Client: Which surface does my 77-residue minibinder cover on its target, a BP74 N-terminal domain-containing protein from Actinomycetes?

The target, possibly one domain of the protein: MRRITTRIGTLAVTLLALTMGQSGQAGAAGDAAYFNMRDITGYNFVIEITRPEVIKEARDIVKSGEHKIVIGRIIKGPAFYNPQWDFHYNPDTISFADAAIEVCDATIPYVEDHLDEAGGPFLPGLYWCPWTGRLTEELTPR

The starting binder: DDYEILKGAELLPNPDDPDAPPALLLAEFIFKDNRLVGIEYEEENPDPDVEFSEEYLEAALDELEEKMKERFPEYFQ

The predicted pose of the binder on its target:
């Protein structure tokens, strides 16, 4: 559920921001899309995304070349599109942000090497938000 | 058209059970004329029955705002 709070700055706090484009439409189920993420270690990691609004956002990020942090919950186990890693993002949980809390930050190989520890103090809730990861391209499925 | 948006994310521990999985707080910080005018936010809960008090959410948003100020000081003038 989306909520809004007003921050009171100096004198001219305007309420018009509260009326701007708040409606969204839940997307119908559709085909998944696949994106490559590369982090500072130089490794690649494939992300599957299933929510249509998130797929559109990912495409915009790739087109613009902006660096957004990928956030989502990981699943301990391989996916066919990500065969070199023993984990993958749950495709229904992907979000993007300009800043994220440090506790979910880890490089791709660090997560791989500490996967049995994930979900406790390391990567609480299995959330992973690699600060140095950036989307590089959309991948065409076979 | 005159607004700028930055997105922040933070994990919310369950205040009644710190061992439970946290929720994800996603917030859009909305700026006009280098001033923060509003925050549009939602939490994504692994347990949809978990409820966060307004006080807890406001404290989390204040903490996230401080992180945004540190990372993007040019927006907070």

Consultant: Its first strand pairs with the target's backbone from D98 to I101, near a hydrophobic patch of I71, V103 and Y127. Its third strand follows the target's arginine-rich N-terminus. All structures and outcomes here are computed, not measured, and may be mistaken.

Client: The first round is A9Q/Y41E/E42Y. Binder A9 pairs with the target's A99 and I101, Y41 lies against its R3 and T5, and E42 touches its R2. Is this a weaker or stronger partner?

Consultant: Far weaker, the prediction says, with no reliable placement. Glutamine may crowd the paired strands, but the changes can't be separated.

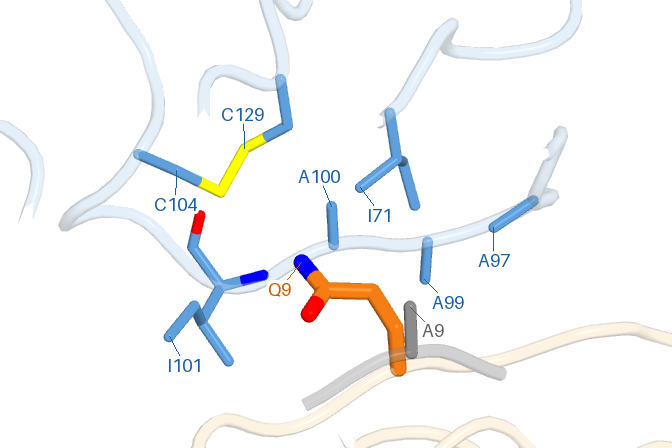
Binder change A9Q near target A99, A100 and I101, with the old side chain gray, the new orange and target residues blue. The close-ups each come from a single predicted structure, whose polar contacts are dashed; the description keeps to bonds found in a majority of the models.

Client: Binder E43 forms a salt bridge with target R3. State whether E43I is favourable or unfavourable.

Consultant: Neither; it is predicted to be neutral. Isoleucine finds no lasting partner, and the binder shifts, shedding some N-terminal contacts. The bridge seems dispensable.

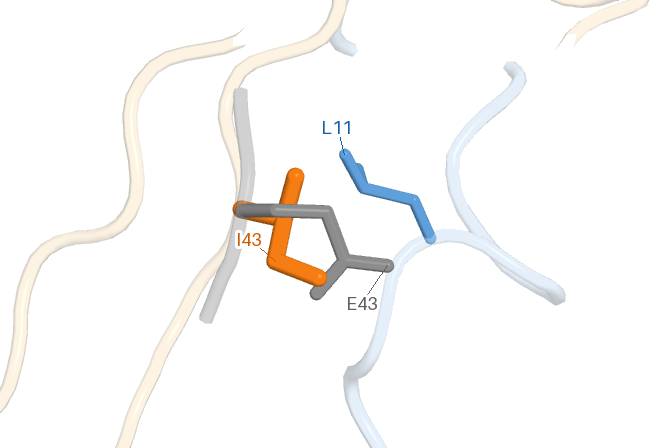
E43I near target L11, with the old binder overlaid on the new pose.

Client: Binder E44 grazes target Y127. Would you expect E44D to loosen the hold?

Consultant: No, the modelled hold is about the same. Aspartate hydrogen-bonds to Y127, perhaps gaining little because water competes for both groups.

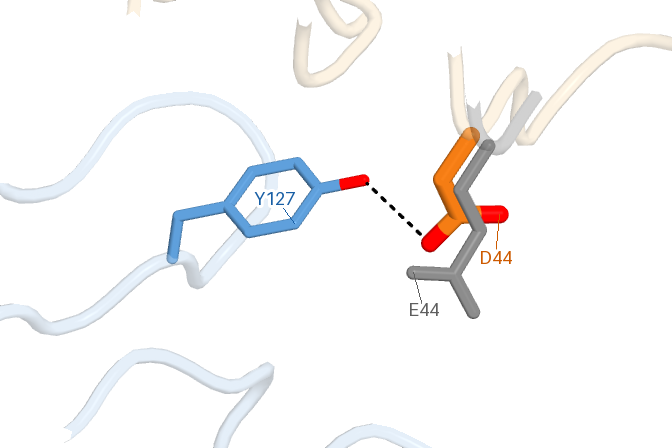
E44D beside target Y127.

Client: Binder L24 rests on the target's I71 and Y127, E42 on its R2, and E44 brushes its Y127. Is L24Y/E42D/E44N weaker or stronger?

Consultant: Weaker, as computed. Tyrosine keeps leucine's partners, aspartate hydrogen-bonds to the backbone of target M1, and asparagine still skims Y127. Binder Y41 loses target T5. The larger, more polar tyrosine may suit the patch less, though it isn't isolated.

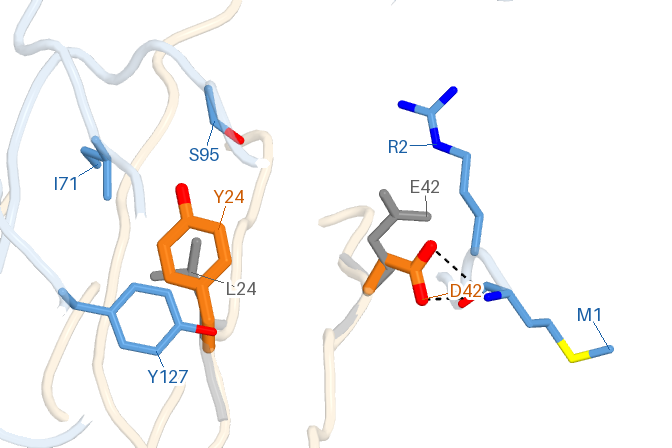
L24Y and E42D with target M1, R2, I71 and Y127.

Client: Binder A9 sits against target A100, L36 touches target R7, and helical A60 has no steady partner. Is A9V/L36I/A60G favourable?

Consultant: Unfavourable, by prediction. Valine keeps the backbone pairing and adds target I71 and A97, but I36 loses R7 and the binder moves. Glycine may also destabilise the helix, so the cause is uncertain.

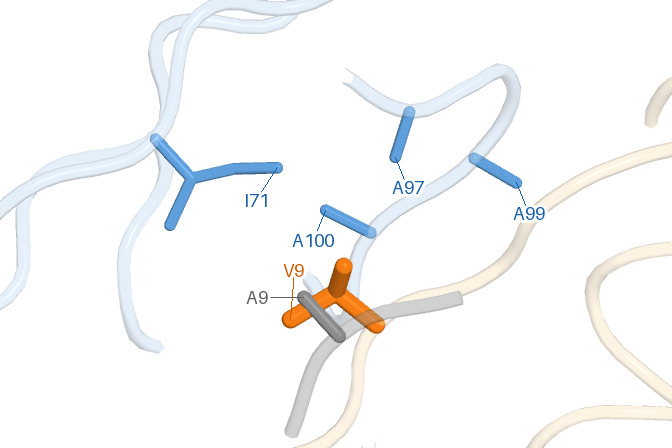
A9V among target I71, A97, A99 and A100.

Client: Binder E40 bridges to the target's R2 and touches its I4. Would E40D loosen the hold?

Consultant: No real change is expected. The shorter acid loses both partners, and binder E58 loses its bridge to target R7, suggesting these contacts contribute little.

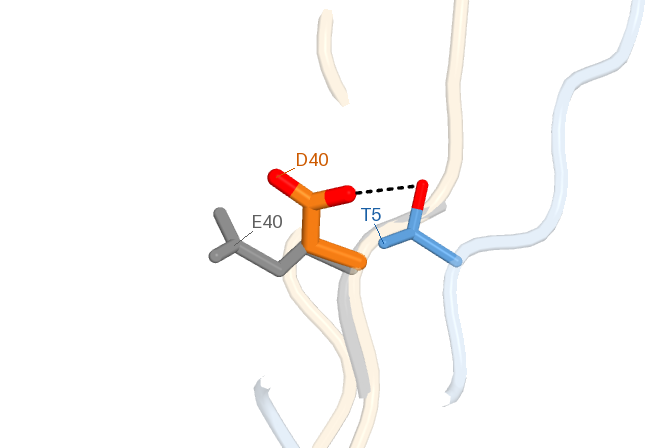
E40D near target T5, with the old binder overlaid on the new pose.

Client: Binder K7 bridges to the target's E57 and pairs with its D98 and A99. Binder A23 has no steady contact, and E28 bridges to target R2. Is K7R/A23P/E28S weaker or stronger?

Consultant: Weaker, the model suggests. Arginine preserves lysine's contacts, proline grazes target R73 and Y127, and serine loses R2. The binder shifts, breaking its E43 bridge too. Proline lacks a backbone NH and may disturb its strand.

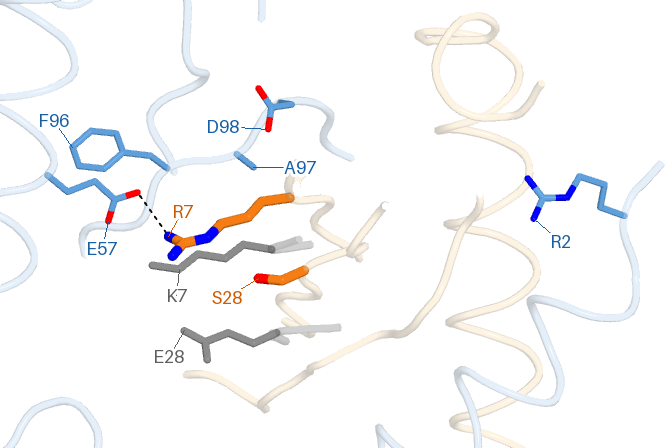
K7R and E28S with target R2, E57, A97 and D98.

Client: Binder L11 nestles against the target's I101, V103 and Y127, while E43 and E65 bridge to its R3 and R7. State whether L11K/E43K/E65Y is favourable.

Consultant: Strongly unfavourable in the prediction, which finds no dependable arrangement. Lysine in a hydrophobic patch is one suspect, and lysine facing arginine another.

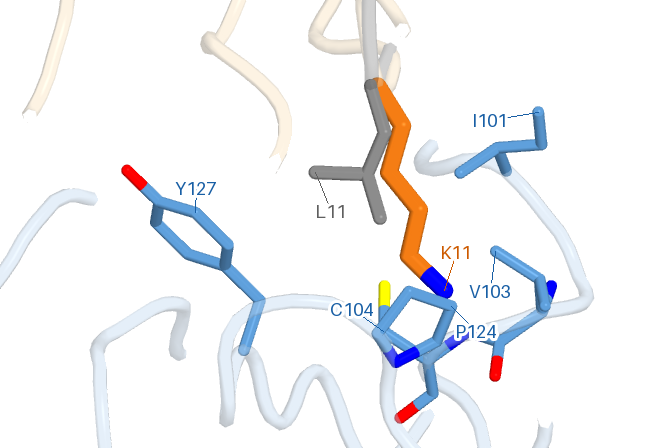
L11K, overlaid on the earlier pose, near target I101, V103 and Y127.

Client: Would E28D loosen the hold, given binder E28's bridge to target R2?

Consultant: No, the computed hold barely changes. Aspartate keeps the bridge, although binder K7 now lies near the like-charged R2. Either acid seems adequate.

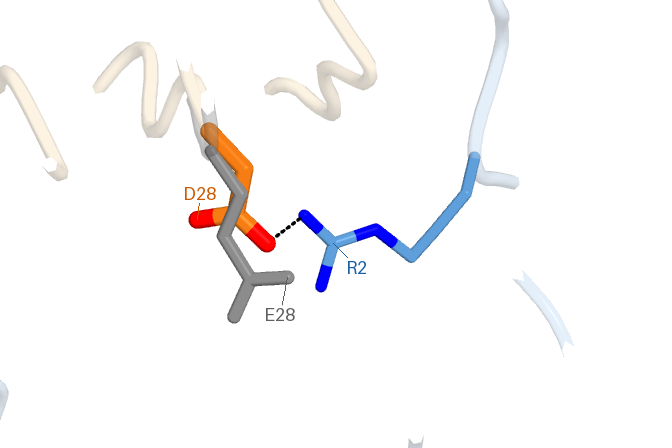
E28D beside target R2.

Client: Binder A9 contacts the target's A100, E40 its R2 and I4, and Y41 its R3 and T5. Is A9R/E40W/Y41S weaker or stronger?

Consultant: Predicted to be much weaker, without a credible bound structure. Arginine may not fit alanine's space, and serine gives up a broad packing surface.

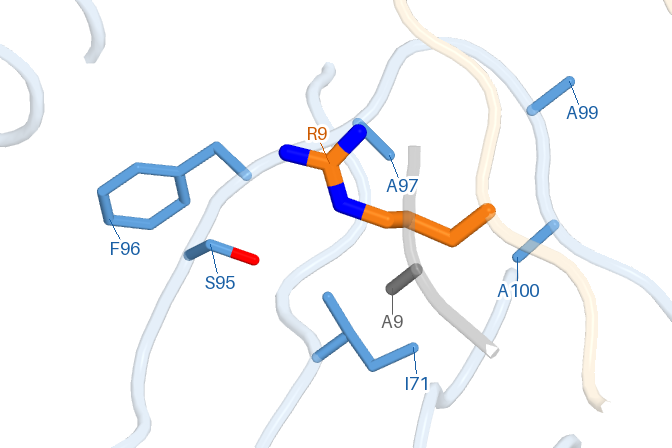
A9R near target I71, A97, A99 and A100.

Client: Binder K7 supplies the bridge to target E57 and backbone bonds to target D98 and A99. Is K7I alone favourable?

Consultant: Unfavourable, as modelled. The bridge goes and the strand slips: isoleucine packs on target I71, A97 and A100, pairing with A99 and I101 as binder A9 did. A long, positive side chain probably helps set the strand's register.

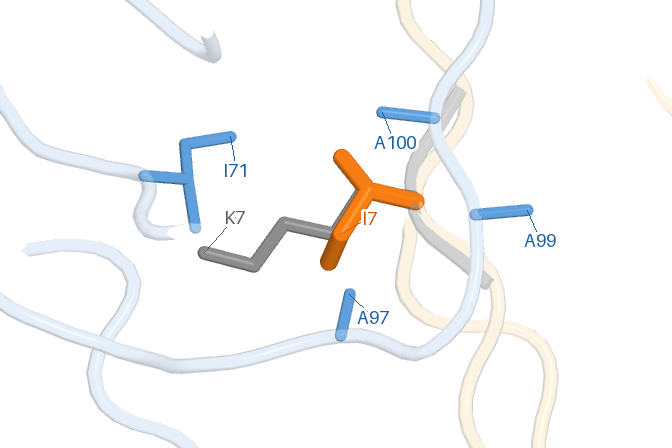
K7I near target I71, A97 and A100, with the old binder overlaid on the new pose.

Client: Binder R35 touches the target's T10, I39 pairs with its T5 and leans on its R7, and E42 meets its R2. Would R35E/I39E/E42K loosen the hold?

Consultant: Yes, a severe loosening is predicted, leaving no trustworthy pose. Losing a strand-friendly isoleucine or putting lysine near R2 could each contribute.

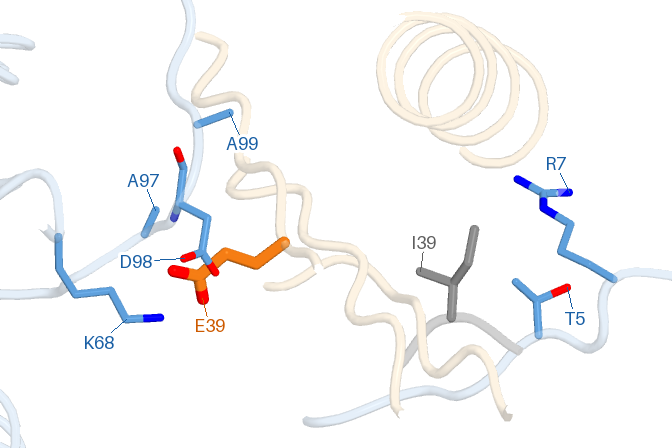
I39E, overlaid on the earlier pose, near target T5, R7 and D98.

Client: Binder I39 and E42 have those same contacts, and F72 rests on target D98. Is I39E/E42R/F72V weaker or stronger?

Consultant: Far weaker by prediction, again with no clear docking. Both rounds combine I39E with a positive residue at 42, so neither can be singled out.

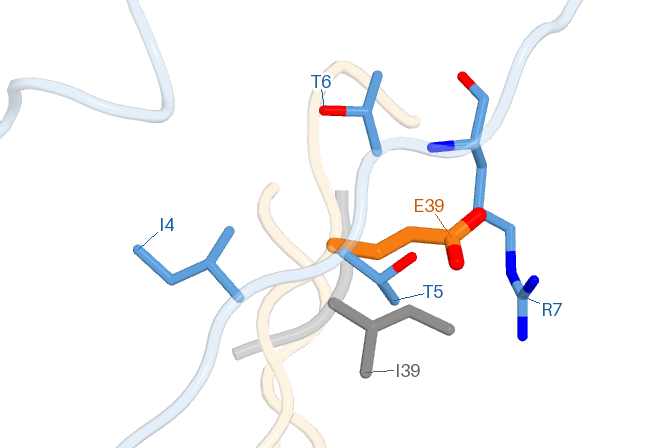
I39E, overlaid on the earlier pose, beside target I4 through R7.

Client: Binder A9 lies on the target's A100, L36 on its R7, and Y41 on its R3 and T5. State whether A9H/L36Y/Y41R is favourable.

Consultant: Very unfavourable, the computation suggests, and the binder's position is unresolved. Histidine may crowd the strand pairing, while arginine may repel R3.

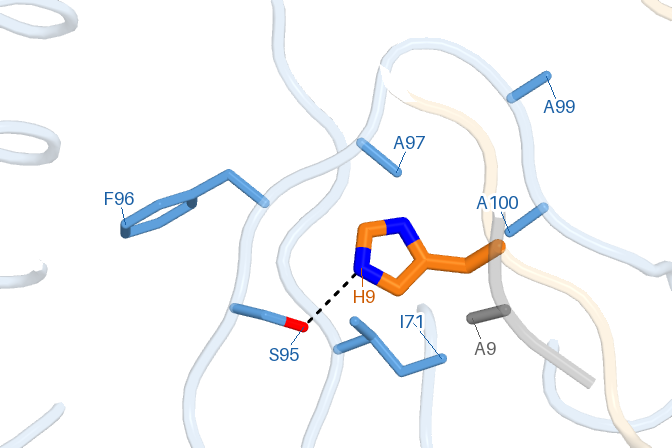
A9H near target I71, A97, A99 and A100.

Client: Would E40W alone loosen the hold, replacing the glutamate that meets the target's R2 and I4?

Consultant: Yes, in the model. Tryptophan lies across target R2, R3 and I4, and binder V37 gains target I8. Since aspartate lost the bridge harmlessly, bulk or lost negative charge seems a likelier cause.

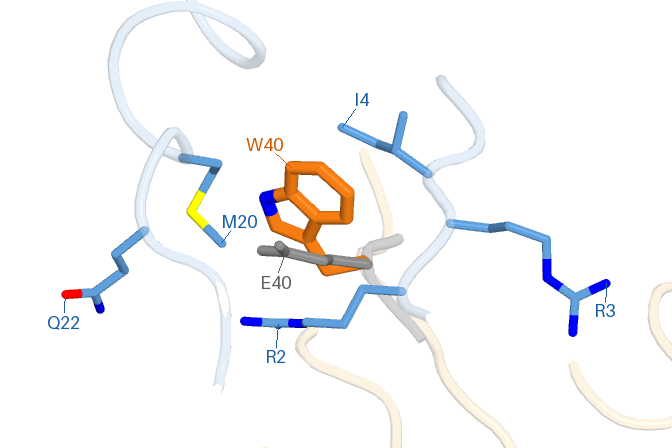
E40W beside target R2, R3 and I4.

Client: Binder E58 hydrogen-bonds to the target's T5 and bridges to its R7. Is E58T weaker or stronger?

Consultant: Apparently neither, going by the prediction. Threonine keeps neither contact, so these too look expendable. The starting design is still the running best.

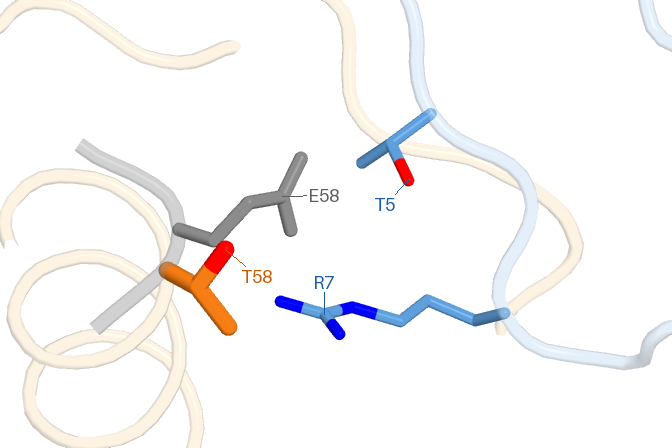
E58T near target T5 and R7.

Client: Binder K7 bridges to the target's E57, E10 lies on its I101, and E43 bridges to its R3. Is K7R/E10I/E43I favourable?

Consultant: Favourable, as predicted, and all three carry forward into the running best. Arginine keeps the bridge and adds a hydrogen bond to target F96's backbone. I10 gives I101 a hydrophobic neighbour, while I43 has no steady partner. The binder shifts, bringing its E63 onto I101 and shedding some N-terminal packing. E43I alone looked neutral, which points toward the other two without crediting either individually.

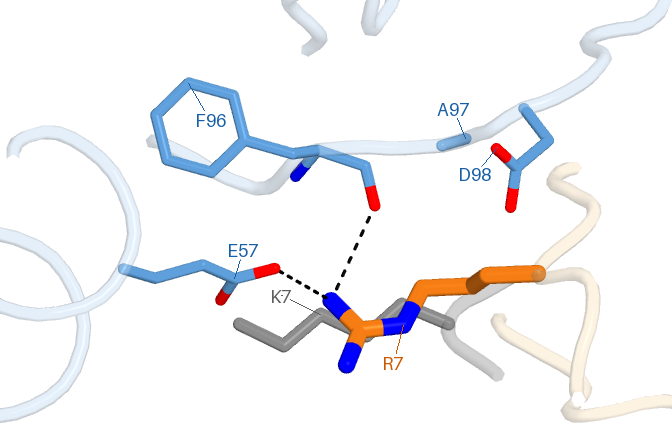
K7R with target E57, F96, A97 and D98.

Client: On this running best, binder E44 still only brushes target Y127. Would E44D loosen the hold?

Consultant: No, the expected hold is much the same, so it isn't kept. Aspartate bonds to Y127 and bridges to target R73, and the shifted binder picks up target L16, L18 and M20. The contacts don't explain why nothing is gained.

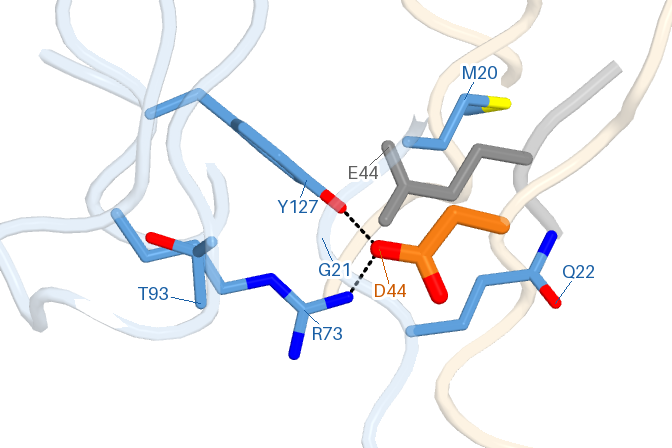
E44D with target R73 and Y127.

Client: In the running best's helix, K67 bridges to the target's E102 and touches its W131. Is K67F weaker or stronger?

Consultant: Stronger, the prediction says, and it is kept. Phenylalanine gives up the bridge but packs against target A99, A100, I101 and W131. As the binder shifts, its F72 gains A99 and its E63 leaves I101. Covering this hydrophobic surface probably outweighs the salt bridge.

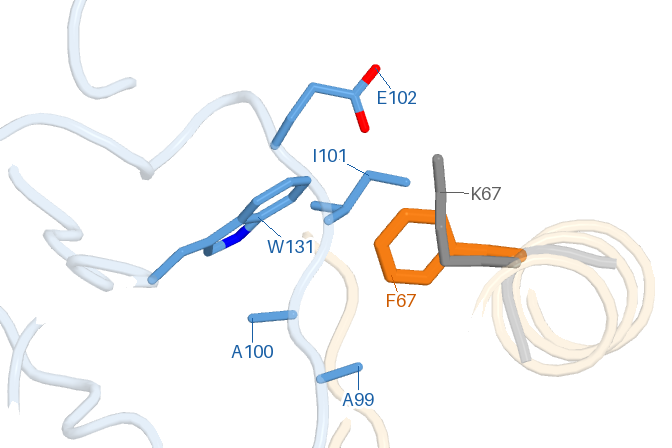
K67F near target A99 through E102 and W131, with the old binder overlaid on the new pose.

Client: Which design is best overall?

Consultant: K7R/E10I/E43I/K67F, predicted to be far better than the start, with a confidently modelled interface.

Its sequence: DDYEILRGAILLPNPDDPDAPPALLLAEFIFKDNRLVGIEYEIENPDPDVEFSEEYLEAALDELEEFMKERFPEYFQ

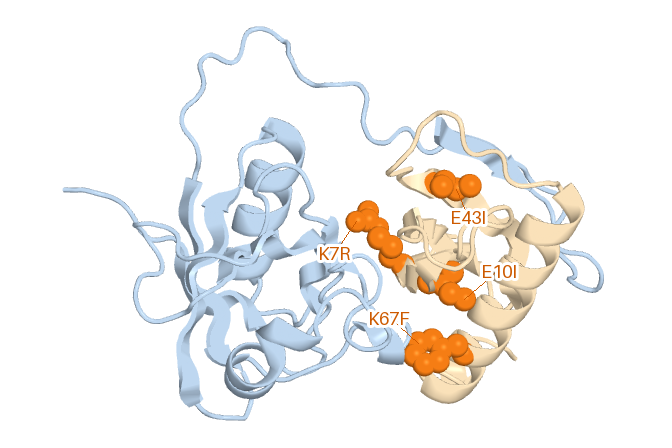
The final complex, target pale blue and binder pale orange, with changed side chains as orange spheres.

Client: What does this target want from a binder?

Consultant: The predictions favour a strand paired with the target's D98 to I101, with a long, positive side chain at binder position 7 reaching target E57. Small alanine at 9 looks safest, though its replacements all came with other changes.

Around that strand they favour hydrophobic side chains: binder I10 on target I101, L11 and L24 around target Y127, aromatic F67 against target A99 to I101 and W131, and M68 and F72 on target A99. Binder I39 keeps a backbone pairing with target T5.

Individual salt bridges to the target's N-terminal arginines seem optional, and extra polar bonds from binder position 44 bring no predicted gain. The predictions argue against isoleucine at 7 and tryptophan at 40 and, less certainly, against bulk at 9, charge at 11 or 39, replacing binder Y41, and positive residues facing those arginines.